Nanobody variants against an IreB family regulatory phosphoprotein

The target was an IreB family regulatory phosphoprotein from Eubacteriales.

Target sequence: MTDIERLNFIYAALQERGYAPISQIVGFLLSGDPTYITNHNGARAIAGQINRSEILTEIVGDYISHHCHSQTQ

Starting nanobody, numbered sequentially along the chain: EVQLVESGGGLVQPGGSLRLSCAASGFTFSSYDMSWVRQAPGKGLEWVATINKGGSYTDYVDSVKGRFTISRDNAKKSLYLQMNSLRAEDTAVYYCAKRSLRAQEGESRGQGTLVTVSS

Folding the sequences together gives this model.
């Protein structure tokens, strides 16, 4: 399972449990604390397998690429 | 101490509308995602709607999409549920729920407000 597949799984599990999924995922990525992620469907165990540094790097890179049109360097 | 007080329930005919309110105290309301949950007679709790702390994300159970609108006013520490086109199956006790920051922590709920949809 790739980290993208892991995030999709976690998002769906959080949504099914009535969380705002981005709120919980951001809390997890910033803290490393898997208790931000529900136990539902084993999503917390899946979260423990994510490389947070790689995911954060991709997220930041994608955001800058799409929202910072005048950037140099 | 977390306190959540729901109001606005009552008896309404099918097709009618109600607006539920929830007054929150004892915590920093603007820091928490909030939900409405309901319990129909003889049934378990059902999640109805969630709104994030800033109000930019909302989601609903499929059976109420297009009919119910969750909103919040962080300055008034209040949560709302506008319920339109009410049906008999919407009959339940409705609870305001503070979503925990961590999924392991229990959710706080108020005492509930009864909504009865009947001819």
């Amino acid at each position: 399972m790739t980290d993208i597949e892991r995030l999709n799984f976690i998002y769906a599990a959080l949504q099914e449990r009535g969380y705002a999924p981005i709120s919980q995922i951001v809390g997890f990525l910033l803290s490393g604390d898997p208790t931000y992620i529900t136990n539902h469907n084993g999503a917390r165990a899946i979260a423990g397998q994510i490389n947070r540094s790689e995911i954060l790097t991709e997220i930041v890179g994608d955001y800058i690429s799409h929202h910072c049109h005048s950037q140099t360097q | 101490e977390v306190q959540l007080v729901e109001s606005g329930g009552g008896l309404v005919q099918p097709g009618g509308s109600l607006r539920l309110s929830c007054a929150a105290s004892g915590f920093t309301f603007s820091s928490y995602d909030m939900s409405w949950v309901r319990q129909a007679p003889g049934k378990g709790l059902e999640w109805v709607a969630t709104i994030n702390k800033g109000g930019s994300y909302t989601d609903y159970v499929d059976s109420v999409k297009g009919r119910f609108t969750i909103s919040r006013d962080n300055a008034k520490k209040s949560l709302y549920l506008q319920m339109n086109s009410l049906r008999a199956e919407d009959t339940a006790v409705y609870y305001c729920a503070k979503r925990s920051l961590r999924a392991q922590e229990g959710e706080s709920r108020g005492q509930g407000t009864l909504v009865t949809v009947s001819s």

All structures and binding outcomes described here were predicted computationally, not measured.

The first design carried the replacement L101P in the binder's CDR3, where the leucine backbone had formed a hydrogen bond with target Q24. It came out about level with the starting design in the prediction, and the start remained the running best. Proline kept the backbone bond and rested against target Y36, while binder D59 lost its hydrogen bond to target Q15. The gain and the loss may have offset each other.

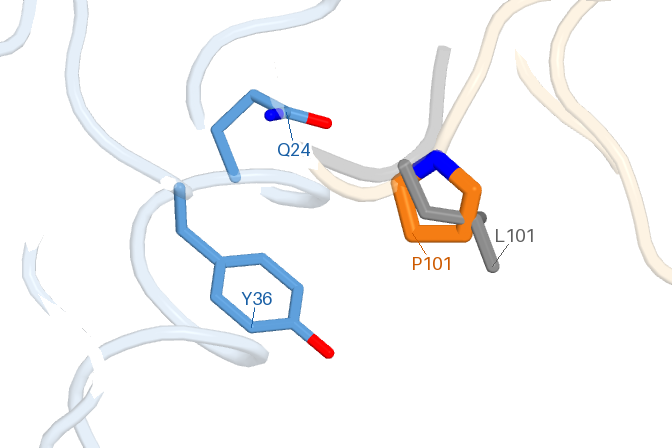
L101P beside target Q24 and Y36, with the old side chain in gray, the new one in orange and target residues in blue. Throughout, dashed lines are the polar contacts of just the one model drawn; the text counts only contacts that most of the models share.

R99I replaced a CDR3 arginine that hydrogen-bonded to the backbone of target R17 and G18 and lay against G18 and Y19. The prediction put this design far behind the running best, with no reliable placement on the target. Isoleucine is shorter and has no side-chain donors, so it probably could not engage those backbone groups.

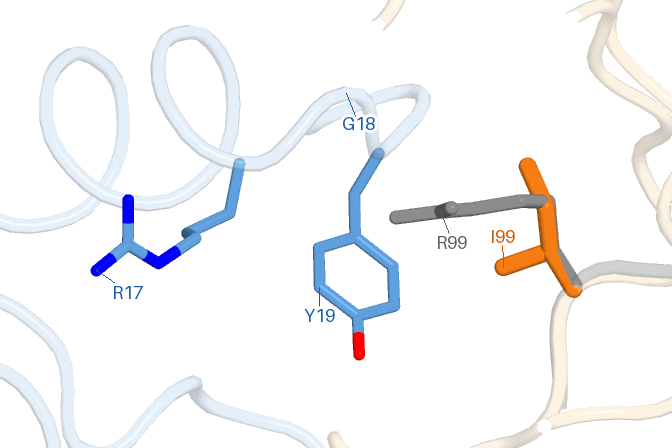
R99I overlaid on the earlier design's pose, with target R17, G18 and Y19.

R102K changed another CDR3 arginine, which formed a salt bridge with target D33 and packed against target T35 and Y36. This design came out far ahead in the prediction and became the running best. Lysine preserved those contacts, and neighboring binder A103 gained a backbone hydrogen bond with target Y36 and packing against target I37. Binder Y57 also took over from D59 as the partner of target Q15. The smaller charged tip of lysine may have let the loop settle closer.

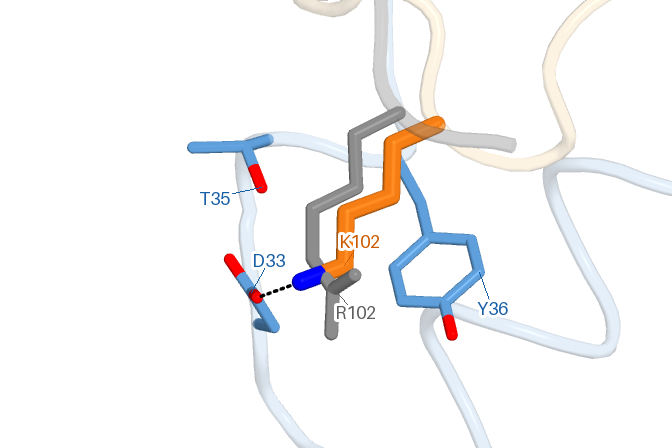
R102K with target D33, T35 and Y36.

With K102 carried forward, T50L altered a CDR2 threonine that hydrogen-bonded to the backbone of target G18 and touched G18 and A20. The design fell far behind in the prediction, and its binding pose was uncertain. Leucine lacks the hydroxyl and is larger, which probably made it a poor fit so near the target backbone.

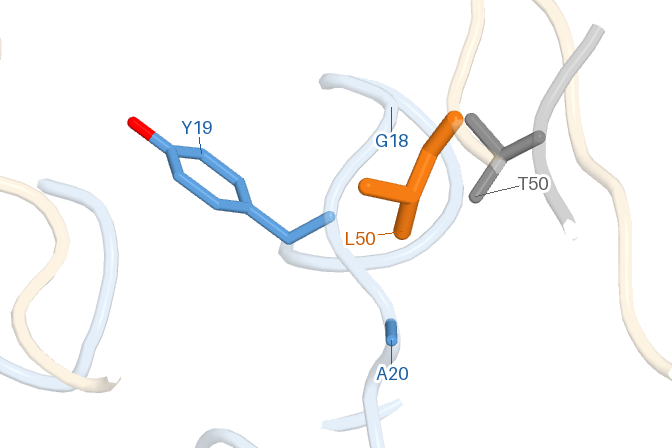
T50L with target G18, Y19 and A20.

K102I exchanged the binder lysine that paired with target D33 and lay along target T35 and Y36. In the prediction it finished far behind the running best, without a dependable complex. Isoleucine offers nonpolar surface but no charge, so loss of the salt bridge was a likely cause.

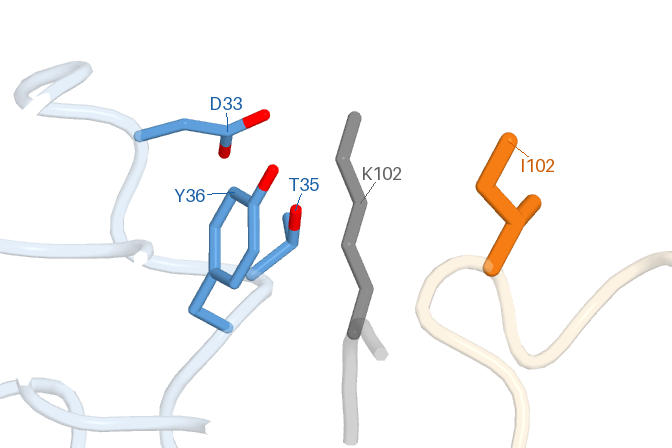
K102I overlaid on the earlier design's pose, with target D33, T35 and Y36.

Q104H replaced a CDR3 glutamine that packed against target T35, shared a backbone hydrogen bond with it, and also hydrogen-bonded to target R44. This design came out far behind in the prediction. Histidine still touched and hydrogen-bonded to T35, but the bond between the backbones and the link to R44 disappeared. Binder A103 also lost its contacts with target Y36 and I37, which suggested that the rigid ring had displaced this stretch of the loop.

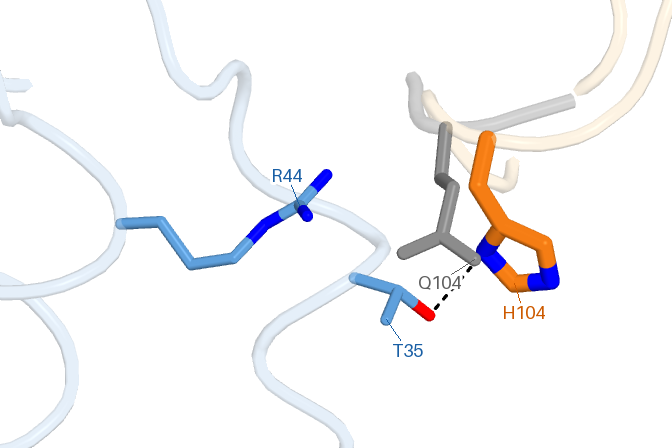
Q104H with target T35 and R44.

D33M changed the binder's own D33, a CDR1 residue that hydrogen-bonded to target S23. The predicted result lay far behind the running best, and no pose could be trusted. A carboxylate is a good acceptor for a serine hydroxyl, and the longer, largely nonpolar methionine presumably could not fill that role.

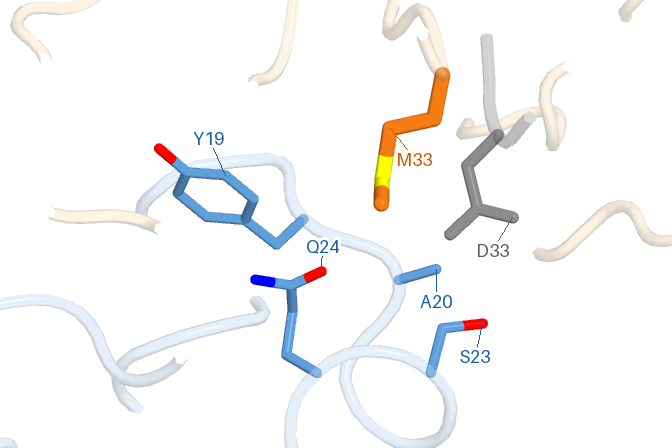
Binder D33M with target Y19, A20, S23 and Q24.

R99G removed the CDR3 side chain that reached the backbone of target R17 and G18 and packed against G18 and Y19. The design ended far behind in the prediction, with no well-defined docking. Glycine adds no bulk that could clash, so the likely costs were the missing arginine contacts and perhaps a more flexible loop.

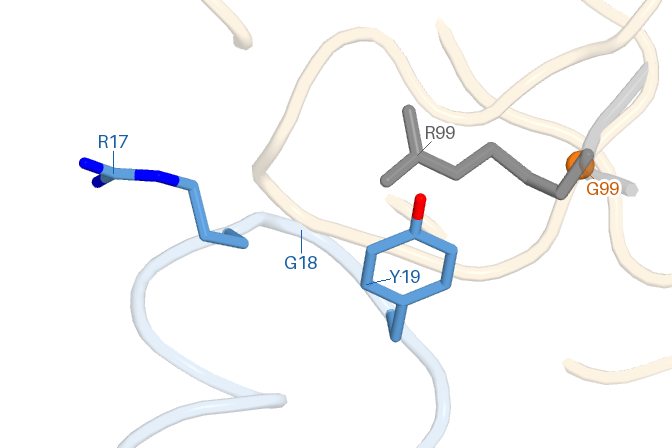
R99G overlaid on the earlier design's pose, with target R17, G18 and Y19.

L101F put an aromatic ring at the CDR3 position whose backbone bonded to target Q24. It came out far behind the running best in the prediction, and the nanobody could not be placed with confidence. The backbone contact alone did not explain this, although the ring may have needed more room than leucine or proline.

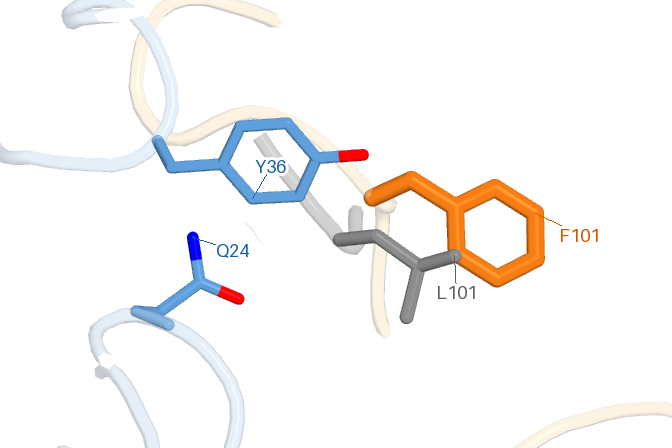
L101F with target Q24 and Y36.

Y57F took the hydroxyl from a CDR2 tyrosine that hydrogen-bonded to target Q15 and rested on target A20 and P21. The prediction left this design far behind and gave no convincing pose. Because the ring was retained, the result pointed to the hydroxyl, and probably its bond to Q15, as important for a side chain of this size.

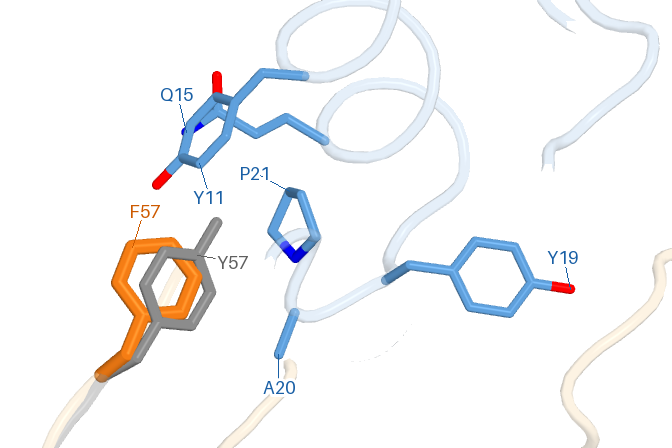
Y57F overlaid on the earlier design's pose, with target Y11, Q15, Y19, A20 and P21.

Y57V substituted a small branched side chain for the same binder tyrosine, the partner of target Q15, A20 and P21. This design also landed far behind in the prediction, with its position on the target unresolved. Valine could not supply the hydrogen bond and was probably too short to reproduce the ring's packing.

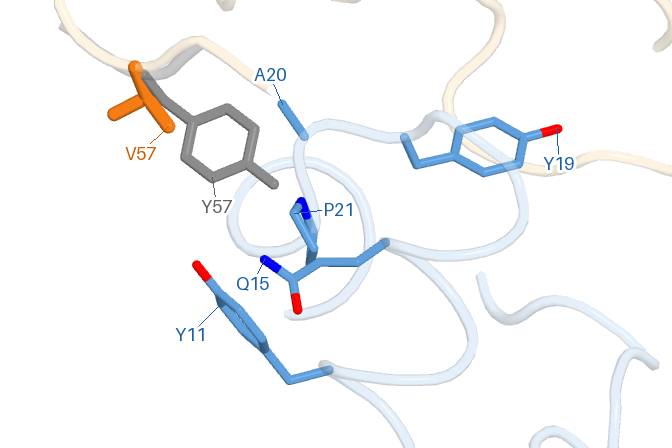
Y57V overlaid on the earlier design's pose, with target Y11, Q15, Y19, A20 and P21.

D33H placed histidine where the binder's CDR1 aspartate had bonded to target S23. The design was predicted to be far behind the running best and yielded no reliable complex. Histidine can form hydrogen bonds, so polarity alone seemed insufficient. Together with the methionine result, this suggested a need for the small size or negative charge of aspartate.

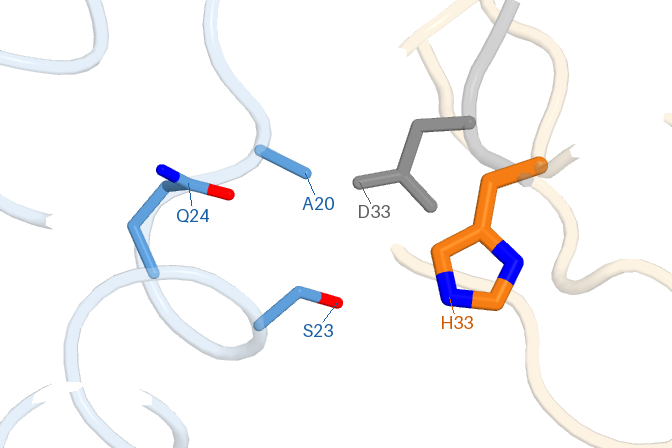
Binder D33H with target A20, S23 and Q24.

E107D shortened an acidic CDR3 residue that had no persistent contact with the target. It came out ahead in the prediction, and the design carrying R102K/E107D became the running best. Aspartate made no lasting target contact either, so the contacts did not explain the gain. An indirect effect on the shape of CDR3 was one possibility.

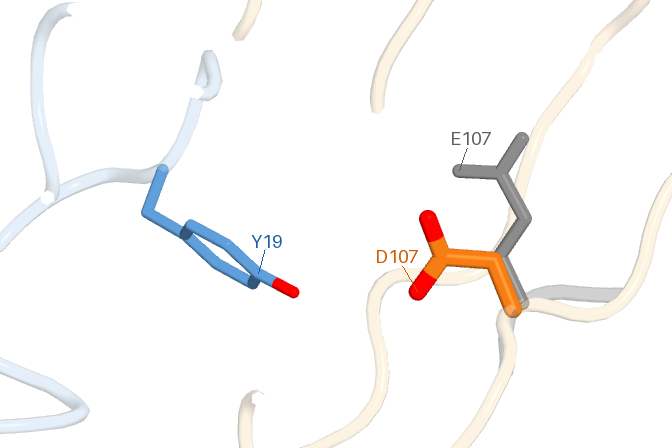
E107D with target Y19.

On that background, Y57W enlarged the CDR2 ring that bonded to target Q15 and lay over target A20 and P21. The design came out behind the running best in the prediction. Tryptophan packed against target Y19 as well as A20 and P21, but it lost the bond to Q15, which passed to binder D59. The broader packing and the substitute bond may have compensated in part, which would fit a milder setback than those of phenylalanine and valine.

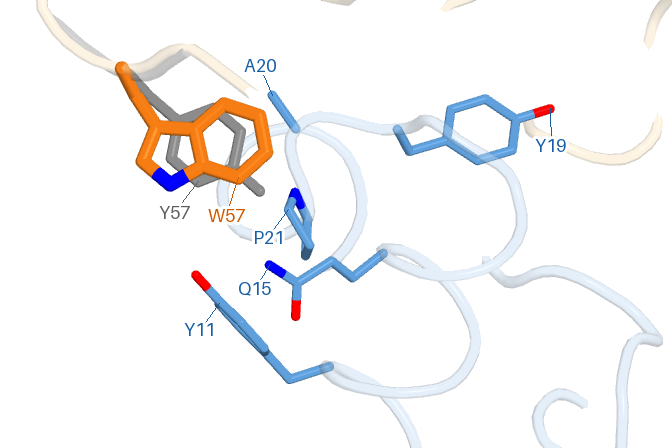
Y57W with target Y11, Q15, Y19, A20 and P21.

R99Y replaced the binder arginine that, in the running best, bonded to the backbone of target R17 and G18 and leaned on target Y19. The prediction placed it far behind, with no credible bound arrangement. Tyrosine can donate a hydrogen bond, but a hydroxyl on a rigid ring probably could not mimic the flexible reach and charged tip of arginine.

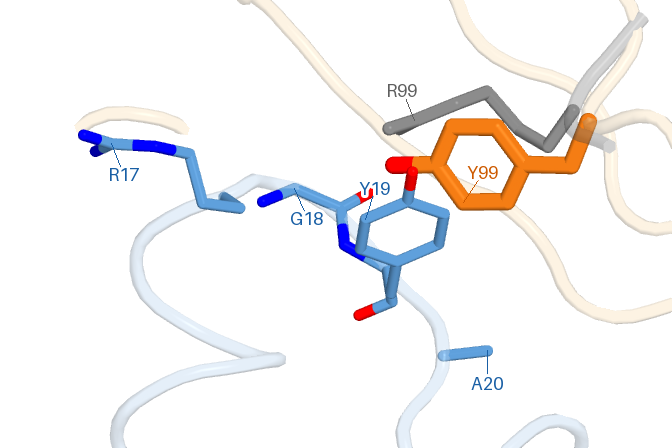
R99Y overlaid on the earlier design's pose, with target R17, G18, Y19 and A20.

L101D introduced a negative charge at the CDR3 leucine whose backbone bonded to target Q24. This design dropped far behind in the prediction and had no settled pose. Since proline at this position had touched target Y36, the surroundings may be partly nonpolar, making it costly to strip water from a carboxylate there.

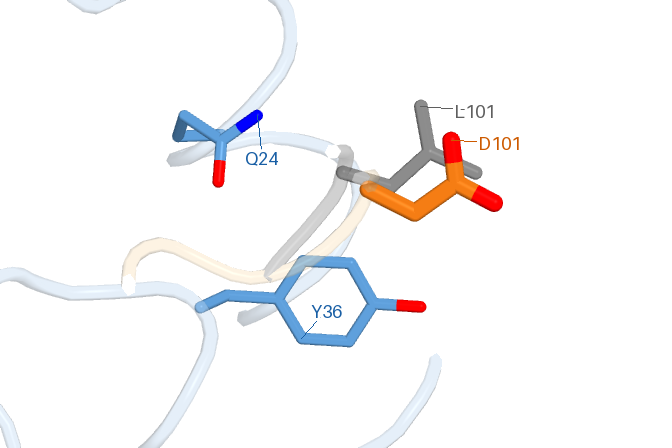
L101D with target Q24 and Y36.

R99H put a shorter hydrogen-bonding side chain in place of the binder arginine that held the backbone of target R17 and G18 and touched Y19. It came out far behind the running best in the prediction. Histidine kept the G18 bond and the Y19 packing but lost R17. Binder T50 gained contact with target A20, whereas binder Y57 lost its bond to target Q15, and binder A103 lost its bond to target Y36 and its packing on T38. As with the other replacements here, the likely problem was an inability to span the R17 and G18 backbone as arginine did.

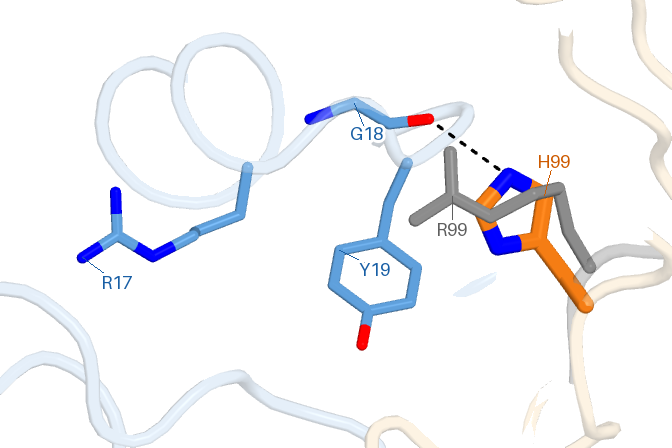
R99H with target R17, G18 and Y19.

K102L swapped leucine for the CDR3 lysine that formed the salt bridge with target D33 and packed against target T35 and Y36. The design was far behind in the prediction, and its binding mode remained unclear. Leucine and isoleucine differ in branching yet fared alike, which supported the inference that this position needed a positive charge.

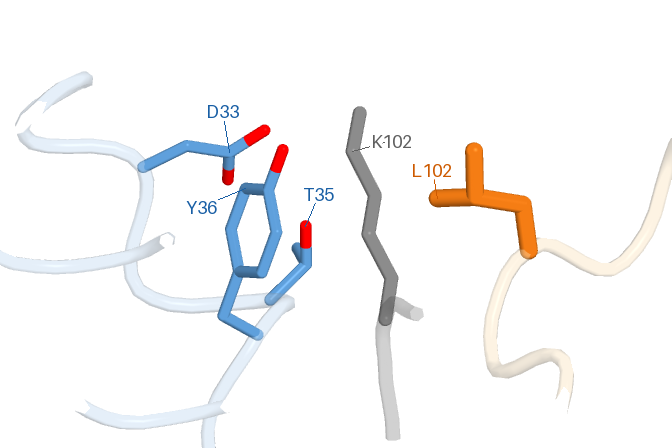
K102L overlaid on the earlier design's pose, with target D33, T35 and Y36.

The best design overall carried R102K/E107D. It came out far ahead of the starting nanobody in the prediction, and its interface was modelled with confidence.

Final sequence: EVQLVESGGGLVQPGGSLRLSCAASGFTFSSYDMSWVRQAPGKGLEWVATINKGGSYTDYVDSVKGRFTISRDNAKKSLYLQMNSLRAEDTAVYYCAKRSLKAQEGDSRGQGTLVTVSS

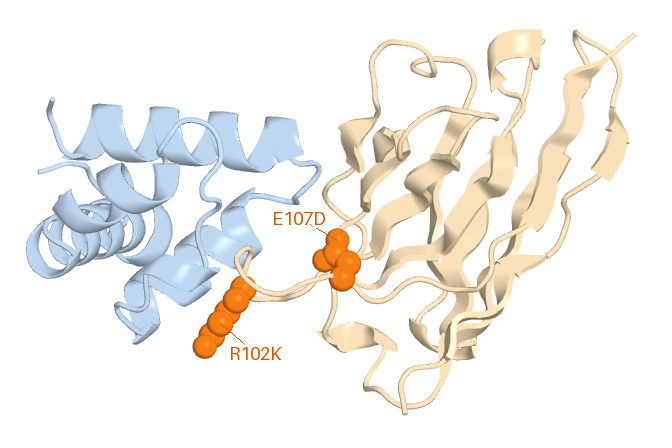
The whole final complex, with the target in pale blue, the binder in pale orange and the R102K/E107D side chains as orange spheres.

The predictions favored a binder that engaged two stretches of this target, often through their backbone. Along target Q15 to Q24, they favored arginine at binder position 99 for the backbone of R17 and G18, and a small hydroxyl-bearing threonine at 50 for G18, against which framework W47 also packed. Tyrosine was preferred at binder position 57, where it combined a bond to target Q15 with packing on A20 and P21, and aspartate at 33, facing target S23. Binder position 101 bonded to target Q24 through its backbone and accepted leucine or, in the starting background, proline.

Along target D33 to T38, the predictions favored a positive charge at binder position 102, with lysine well ahead of arginine. Beside it, binder A103, which was never varied, paired with the backbone of target T35 and Y36, and binder Q104 linked target T35 and nearby R44. Aspartate was preferred to glutamate at binder position 107 despite making no steady contact. The predictions disfavored nonpolar replacements for the polar residues at binder positions 33, 50, 99 and 102, rings at 33, 99, 101 and 104, an acid at 101, and every tested substitute for the tyrosine at 57.